User: My target is an ASCH domain-containing protein from Vibrio: MAELVEAPSIDNLPFEVALIVRMPHIGHIVDGLKTWEMRSRSSKSGFAIGLIASKSGTIVGEAYFEKVLDPLTDEEYDSHFEKHRVPNSSNEMKEKYKYPWVLKNVKKYKNPIPYTHPSGAVIWVKMRDSIFGK

My starting design is a 93-residue minibinder: MTALQKLFDEVYYELKRRYGDRARVERRLFRDGSVYFRLNSFELKVSPDGELEYSRNGGPFRPYSAEQNKNFQEQLEQMEVEDLVDFLEDLAQ

The two are predicted to dock like this:
């Protein structure tokens, strides 16, 4: 269940960084269908993040990056489709992306926030660098 | 090969797989751990510690700012092949 909200003011963003997420996963996340973003590595967690749809030039939502779970076994992967939305037939994804990044309190913005992609940013975009054109 | 060089080597083969002769994709891995990479008219030099210089359309190489380098360096451990491919494709547009 997605919570559709007005985008916050750019002067008062509730997050300092935003995560770039590719299609279709970004859609599943902001629509509330997926709470586990599957990645190949762990990360520091416990902070709010923006959500950027890859190649869109916009911040489409926000979430709380709660924690990273231990890498899933094949059995755990297959039994948690409702969390990660990776089809069982996607063996390459299941072999490569074993770490669930757990997202909570996901909000989808009614009007996505345009941002400027800072040079050097690859998967994380710092808001200070993006909104102010750095 | 360093982790940086391995990542760019994988990116090279992935771009070659996607584009074949439709794109000019080149890389050179140096003994000091640095990388040269080209996608079409965009050229990139990466120092062993992740500092970037770029060139467009055969022009002179220009350094990235200290802040831009810091952004790249901080993300390097979490980068995957697909992330770096997206990064390079966007830069080479």

How does it sit on the target?

Expert: Its placement is uncertain, so no starting contacts can be trusted. All structures and effects on binding here are computed, with outcomes judged by an interface score rather than by experiment.

User: What about valine in place of Phe72 in the binder's second helix, with leucine in place of Phe87 in its third?

Expert: This step is predicted to impair binding. Both substitutions trade aromatic rings for smaller hydrophobic groups, which might cost packing, but neither design has a reliable pose to confirm that.

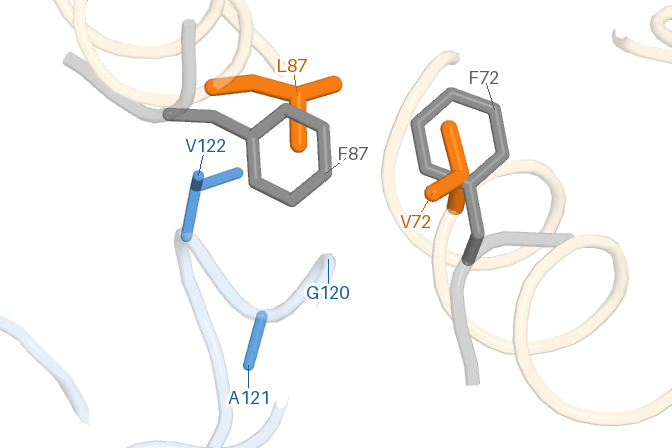
Valine in place of Phe72 and leucine in place of Phe87 (old side chains gray, new orange), with target Gly120, Ala121 and Val122 (blue). Dashes in these pictures mark polar contacts in a single prediction; some don't hold up in repeat predictions, and the text doesn't count them.

User: Aspartate in place of Glu80, in the loop between those helices, and asparagine in place of Asp86, in the third helix?

Expert: The pair is predicted to be neutral. One acid shortens and another loses its charge, with no dependable contacts to interpret.

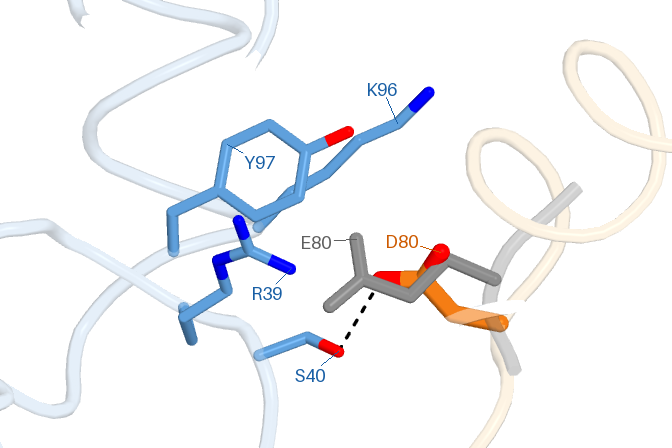
Aspartate in place of Glu80, with target Arg39, Ser40, Lys96 and Tyr97.

User: Glutamate in place of Asp83 and tyrosine in place of Asp90, both in the third helix?

Expert: That design is inferior by the score. Either the longer acid or the new ring could be responsible, and the pose remains unresolved.

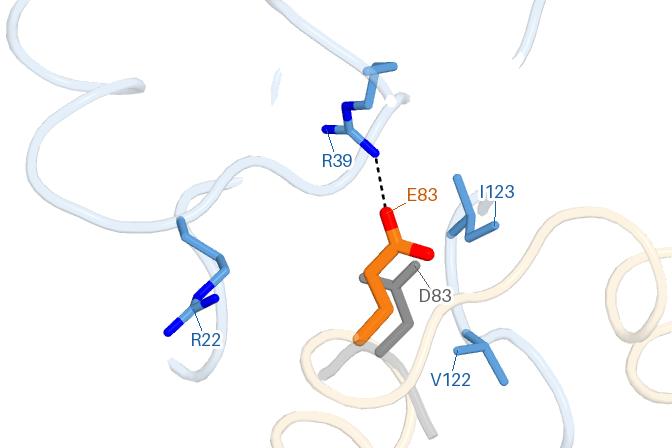
Glutamate in place of Asp83, with target Arg22, Arg39, Val122 and Ile123.

User: Aspartate in place of Glu77, in the loop?

Expert: Predicted binding is about the same. Asp77 hydrogen-bonds to target Arg41 through its own backbone, which may be why side-chain length matters little. The starting design stays the best design so far.

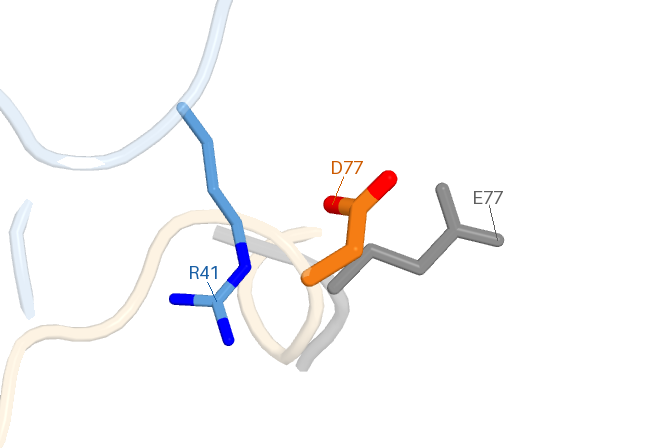
Aspartate in place of Glu77, with target Arg41.

User: Lysine in place of Gln75, in the second helix, together with aspartate in place of Glu80?

Expert: This is predicted to be deleterious. Asp80 appeared in a neutral pair earlier, so suspicion falls on the long, positive lysine, though this step neither isolates it nor yields a trustworthy pose.

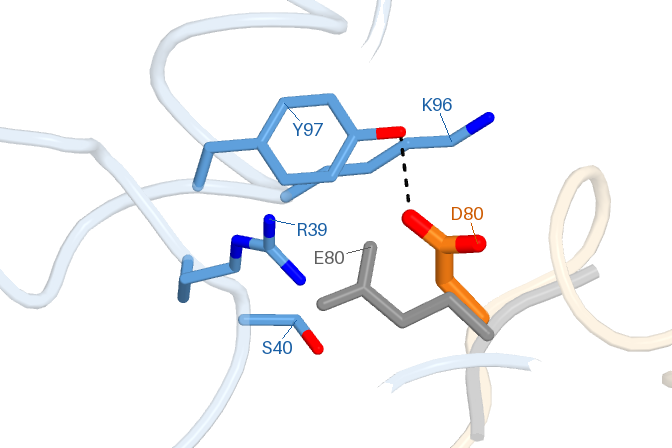
Aspartate in place of Glu80, with target Arg39, Ser40, Lys96 and Tyr97.

User: Aspartate in place of Glu82 and asparagine in place of Leu84?

Expert: The variant is predicted to bind worse. Both new residues favor helices less than the old ones and might weaken the third helix, but contacts offer no explanation.

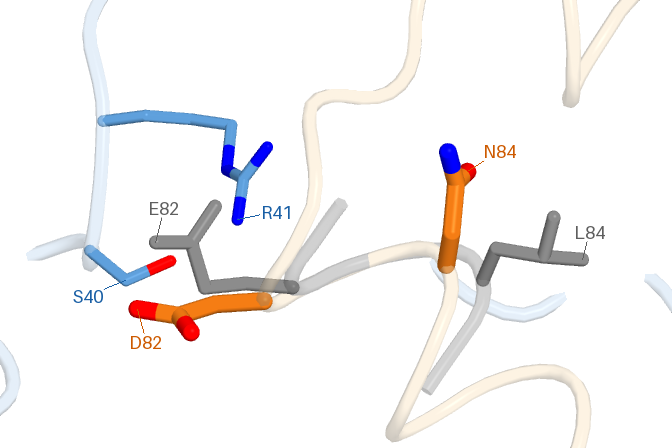
Aspartate in place of Glu82 and asparagine in place of Leu84, with the old binder laid onto the new pose and target Ser40 and Arg41.

User: Aspartate in place of Glu82 again, now with leucine in place of Glu74 in the second helix?

Expert: The score is essentially unchanged. Asp82 is tolerated here, hinting that Asn84 caused the previous loss, although the binder's position is still unclear.

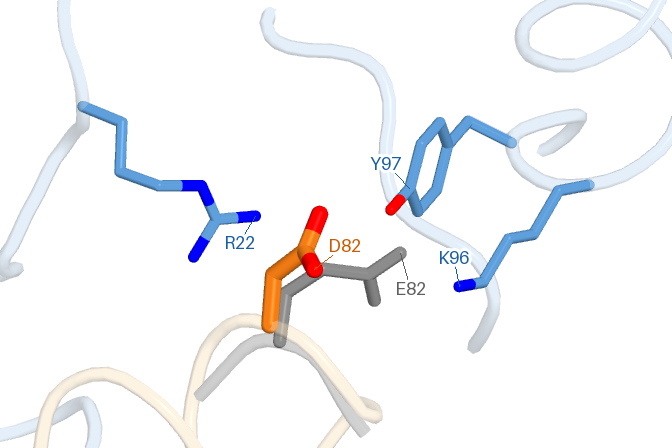
Aspartate in place of Glu82, with target Arg22, Lys96 and Tyr97.

User: Serine in place of Glu67?

Expert: It is predicted to be neutral. Exchanging this second-helix acid for a small, uncharged side chain does not settle the pose.

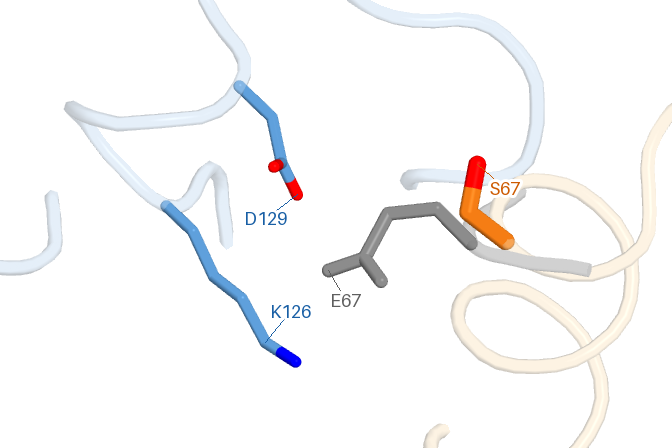
Serine in place of Glu67, with target Lys126 and Asp129.

User: Lysine in place of Glu89?

Expert: This substitution is predicted to impair binding. Reversing a charge on the third helix could be unfavorable near basic target residues, but that is conjecture without a firm placement.

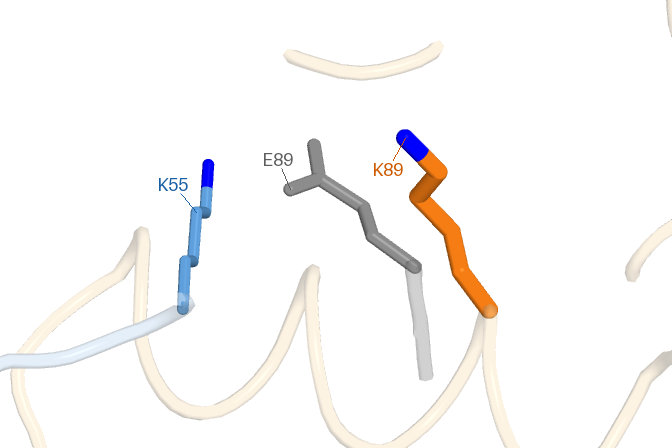
Lysine in place of Glu89, with target Lys55.

User: Threonine in place of Gln75?

Expert: The result is inferior by the score. Threonine is shorter and branches next to the backbone, so it may suit the helix or its partners poorly. No reliable contacts distinguish these ideas.

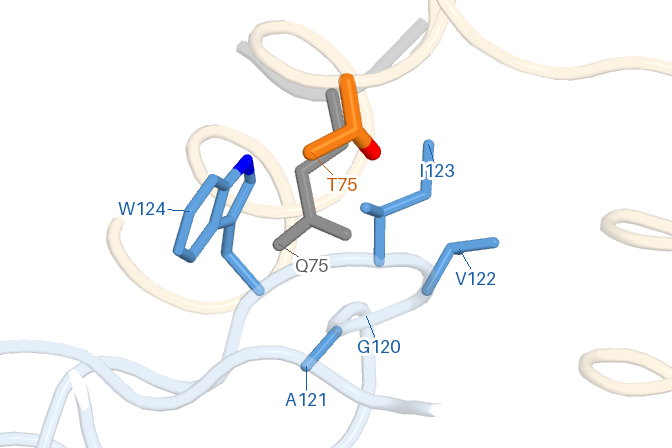
Threonine in place of Gln75, with target Gly120 through Trp124.

User: Tyrosine in place of Glu82 and aspartate in place of Glu89?

Expert: Together they are predicted to make little difference. The third helix seems to tolerate the ring and the shorter acid, but how it meets the target is unresolved.

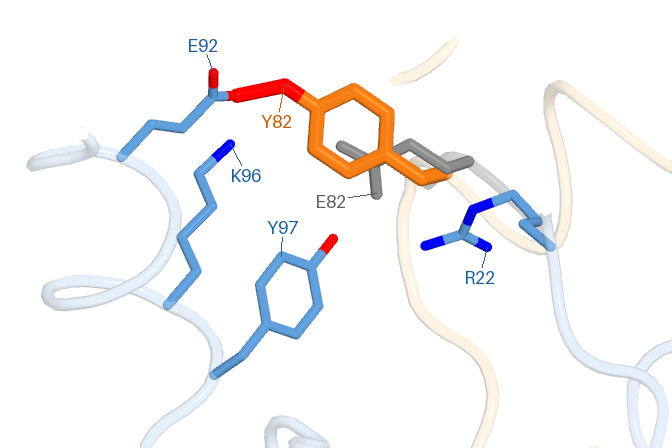
Tyrosine in place of Glu82, with target Arg22, Glu92, Lys96 and Tyr97.

User: Lysine in place of Glu80 and asparagine in place of Asp83?

Expert: This step is predicted to be deleterious. Like Lys89, it makes the region less negative, suggesting a preference for acids that the uncertain pose cannot confirm. No substitution has been carried forward.

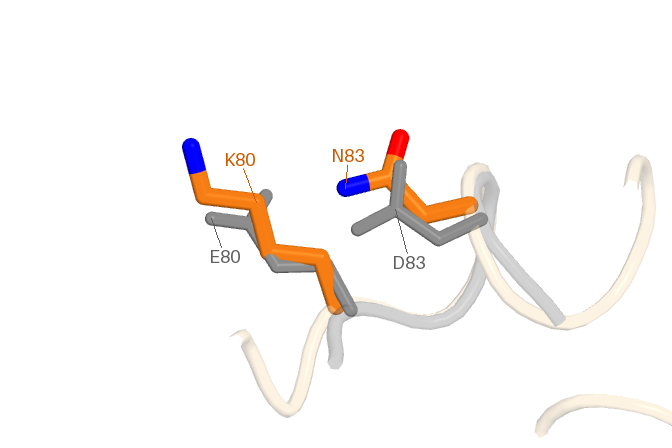
Lysine in place of Glu80 and asparagine in place of Asp83, with the old binder laid onto the new pose and no target residue close enough to draw.

User: Aspartate in place of Glu74, with alanine in place of Val81 in the third helix?

Expert: The prediction is neutral. Both side chains shrink while keeping their acidic or nonpolar character, and no clear binding mode emerges.

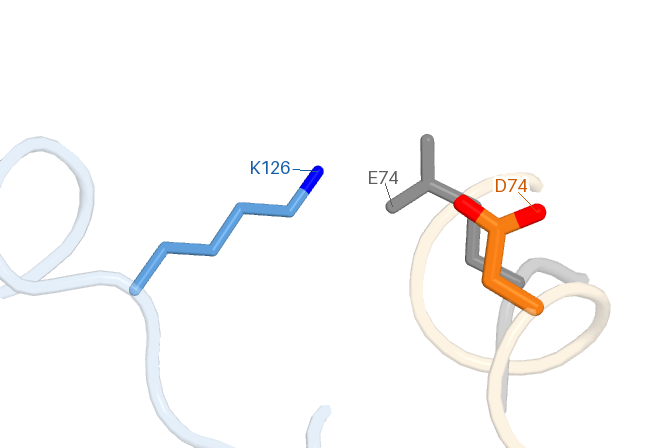
Aspartate in place of Glu74, with target Lys126.

User: Phenylalanine in place of Gln68, in the second helix, and glutamate in place of Gln78, in the loop?

Expert: This pair is predicted to improve binding, and both are carried forward in the best design so far. The binder now has a well-defined pose. Phe68 rests against target Ser119 and Gly120, where small residues leave room for a flat ring to approach the backbone. Glu78 lies against target Ser43 and hydrogen-bonds to it and to Trp124, a natural role for a carboxylate. The gain could come from either substitution or both.

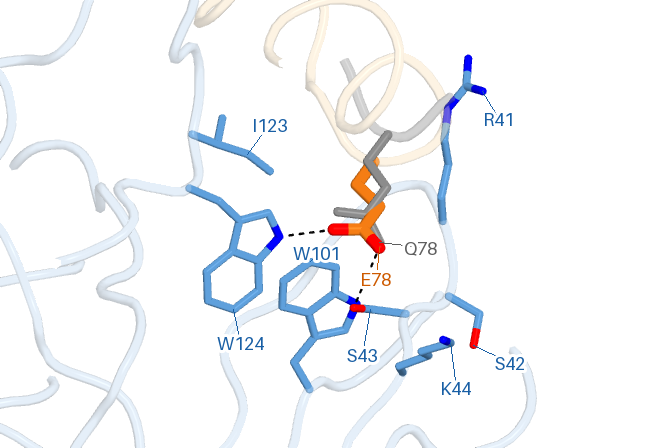
Glutamate in place of Gln78, with target residues including Arg41, Ser43, Lys44 and Trp124.

User: From there, tyrosine in place of Glu78 and serine in place of Phe87?

Expert: That design is predicted to bind far worse, and its placement becomes uncertain. It gives up the carboxylate that bonded to target Ser43 and Trp124, along with the ring that covered target Gly120, Ala121 and Val122. Bulky tyrosine and small, polar serine are probably poor stand-ins, though their effects cannot be separated.

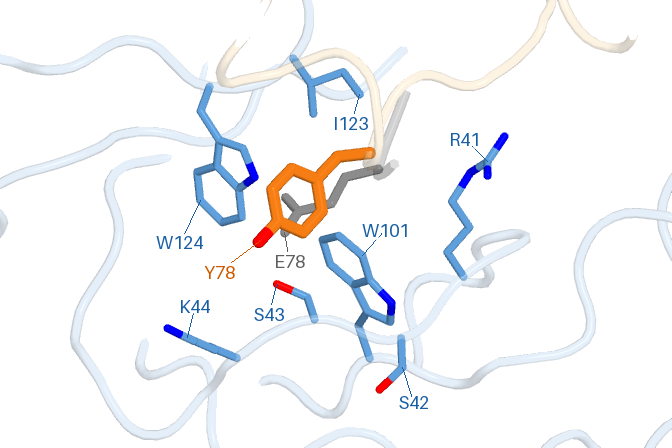
Tyrosine in place of Glu78, with target residues including Arg41, Ser43, Lys44 and Trp124.

User: Glutamate in place of Asp86?

Expert: It is predicted to impair binding. The longer acid keeps the salt bridge to target Arg22 but no longer lies against Lys55, and binder Phe87 loses contact with target Ala121. Meanwhile, binder Asp90 gains a salt bridge to target Lys55, and binder Arg18 is no longer near the like-charged target Arg22. The contacts are thus mixed, but the shorter aspartate may simply fit better, and it stays.

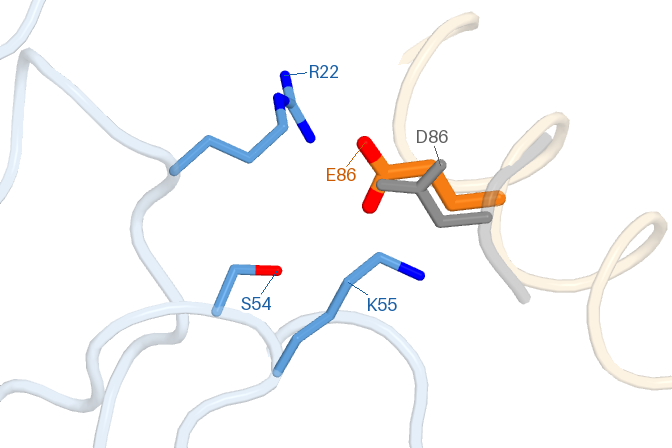
Glutamate in place of Asp86, with target Arg22, Ser54 and Lys55.

User: Tyrosine in place of Met79, in the loop, and tyrosine in place of Asp86?

Expert: This is predicted to be strongly deleterious. Met79 touched target Val122, while Asp86 paired with target Arg22 and leaned on Lys55. Tyrosine offers neither methionine's flexibility nor aspartate's charge, and either loss might explain why the pose is no longer dependable.

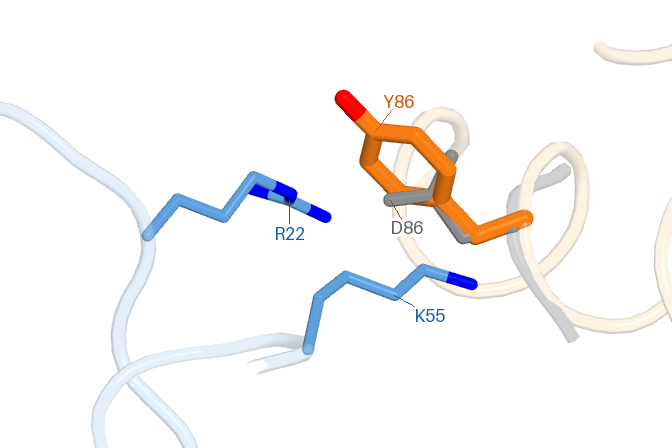
Tyrosine in place of Asp86, with target Arg22 and Lys55.

User: Tryptophan in place of Leu76, in the second helix, and glutamine in place of Met79?

Expert: By the score, this is inferior to the best design so far. Leu76 had no consistent target contact, whereas Met79 met the hydrophobic target Val122. Polar glutamine may suit that spot poorly, or tryptophan may crowd the binder itself. The new pose is too uncertain to tell.

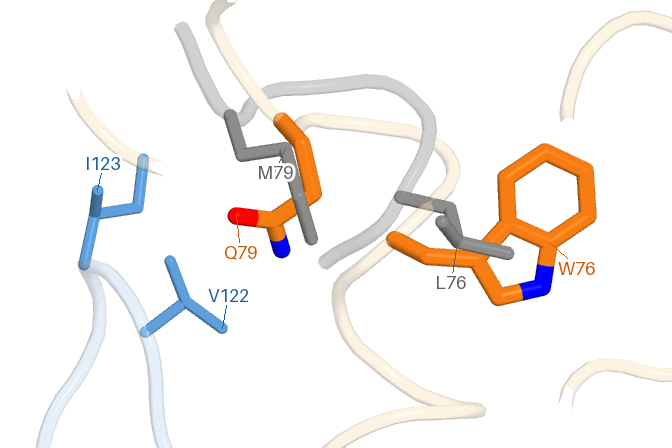
Glutamine in place of Met79 and tryptophan in place of Leu76, with target Val122 and Ile123.

User: Aspartate in place of Gln75?

Expert: This substitution is predicted to be highly beneficial, and it is kept. Gln75 already hydrogen-bonded to the backbone of target Val122, Ile123 and Trp124. Asp75 retains those partners, while its packing shifts from Ala121 to Ile123 and continues on Val122 and Trp124. A compact carboxylate plausibly accepts bonds from backbone NH groups better than a neutral amide, which would also fit the earlier losses with threonine and the lysine-containing pair.

Elsewhere, binder Asn71 gains contact with target Ala121 and binder Glu82 forms a salt bridge with target Lys96, although binder Lys70 now approaches the like-charged target Lys126.

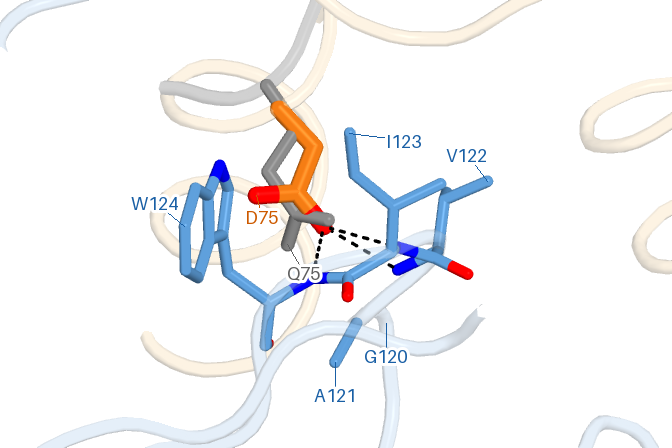
Aspartate in place of Gln75, with target Gly120 through Trp124.

User: Which design is best overall?

Expert: The one carrying Phe68, Asp75 and Glu78, which has a confidently modelled interface and is predicted to bind far better than the start: MTALQKLFDEVYYELKRRYGDRARVERRLFRDGSVYFRLNSFELKVSPDGELEYSRNGGPFRPYSAEFNKNFQEDLEEMEVEDLVDFLEDLAQ

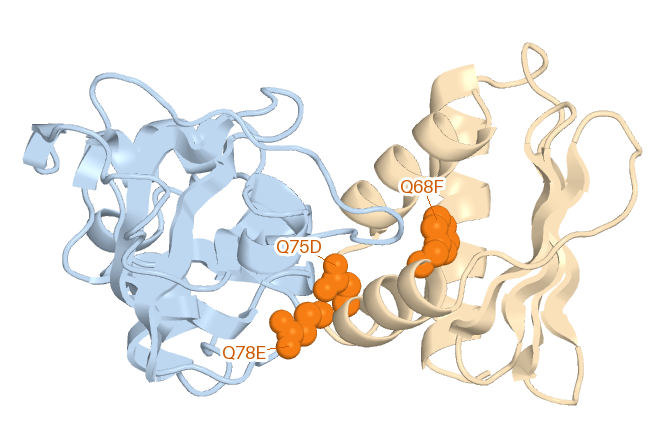
The final complex, with the target pale blue, the binder pale orange and side chains that differ from the start as orange spheres.

User: What does this target want from a binder?

Expert: The predictions favor a close grip on the target stretch from Ser119 to Trp124. The clearest preference is for a short acid at binder position 75, bonding to that stretch's backbone. Around it, binder Phe68, Phe72, Met79 and Phe87 provide aromatic or flexible hydrophobic cover, and Asn71 bonds to the backbone of target Ser119. Binder Glu78 reaches target Ser43 and Trp124, though its predicted benefit is seen only alongside Phe68.

They also favor acids facing the target's basic residues: binder Asp83 against target Arg39, and binder Asp86, preferred over glutamate, against target Arg22 and Lys55. Binder Glu80 hydrogen-bonds to target Ser40. The salt bridges from binder Glu74 and Glu82 to target Lys126 and Lys96 may matter less, since some replacements there are neutral in the starting design.

The predictions argue against threonine at binder position 75 and lysine at 89. With less certainty, because the substitutions come in pairs, they also disfavor shrinking Phe72 and Phe87, replacing Met79, or stripping acids from the loop and third helix together.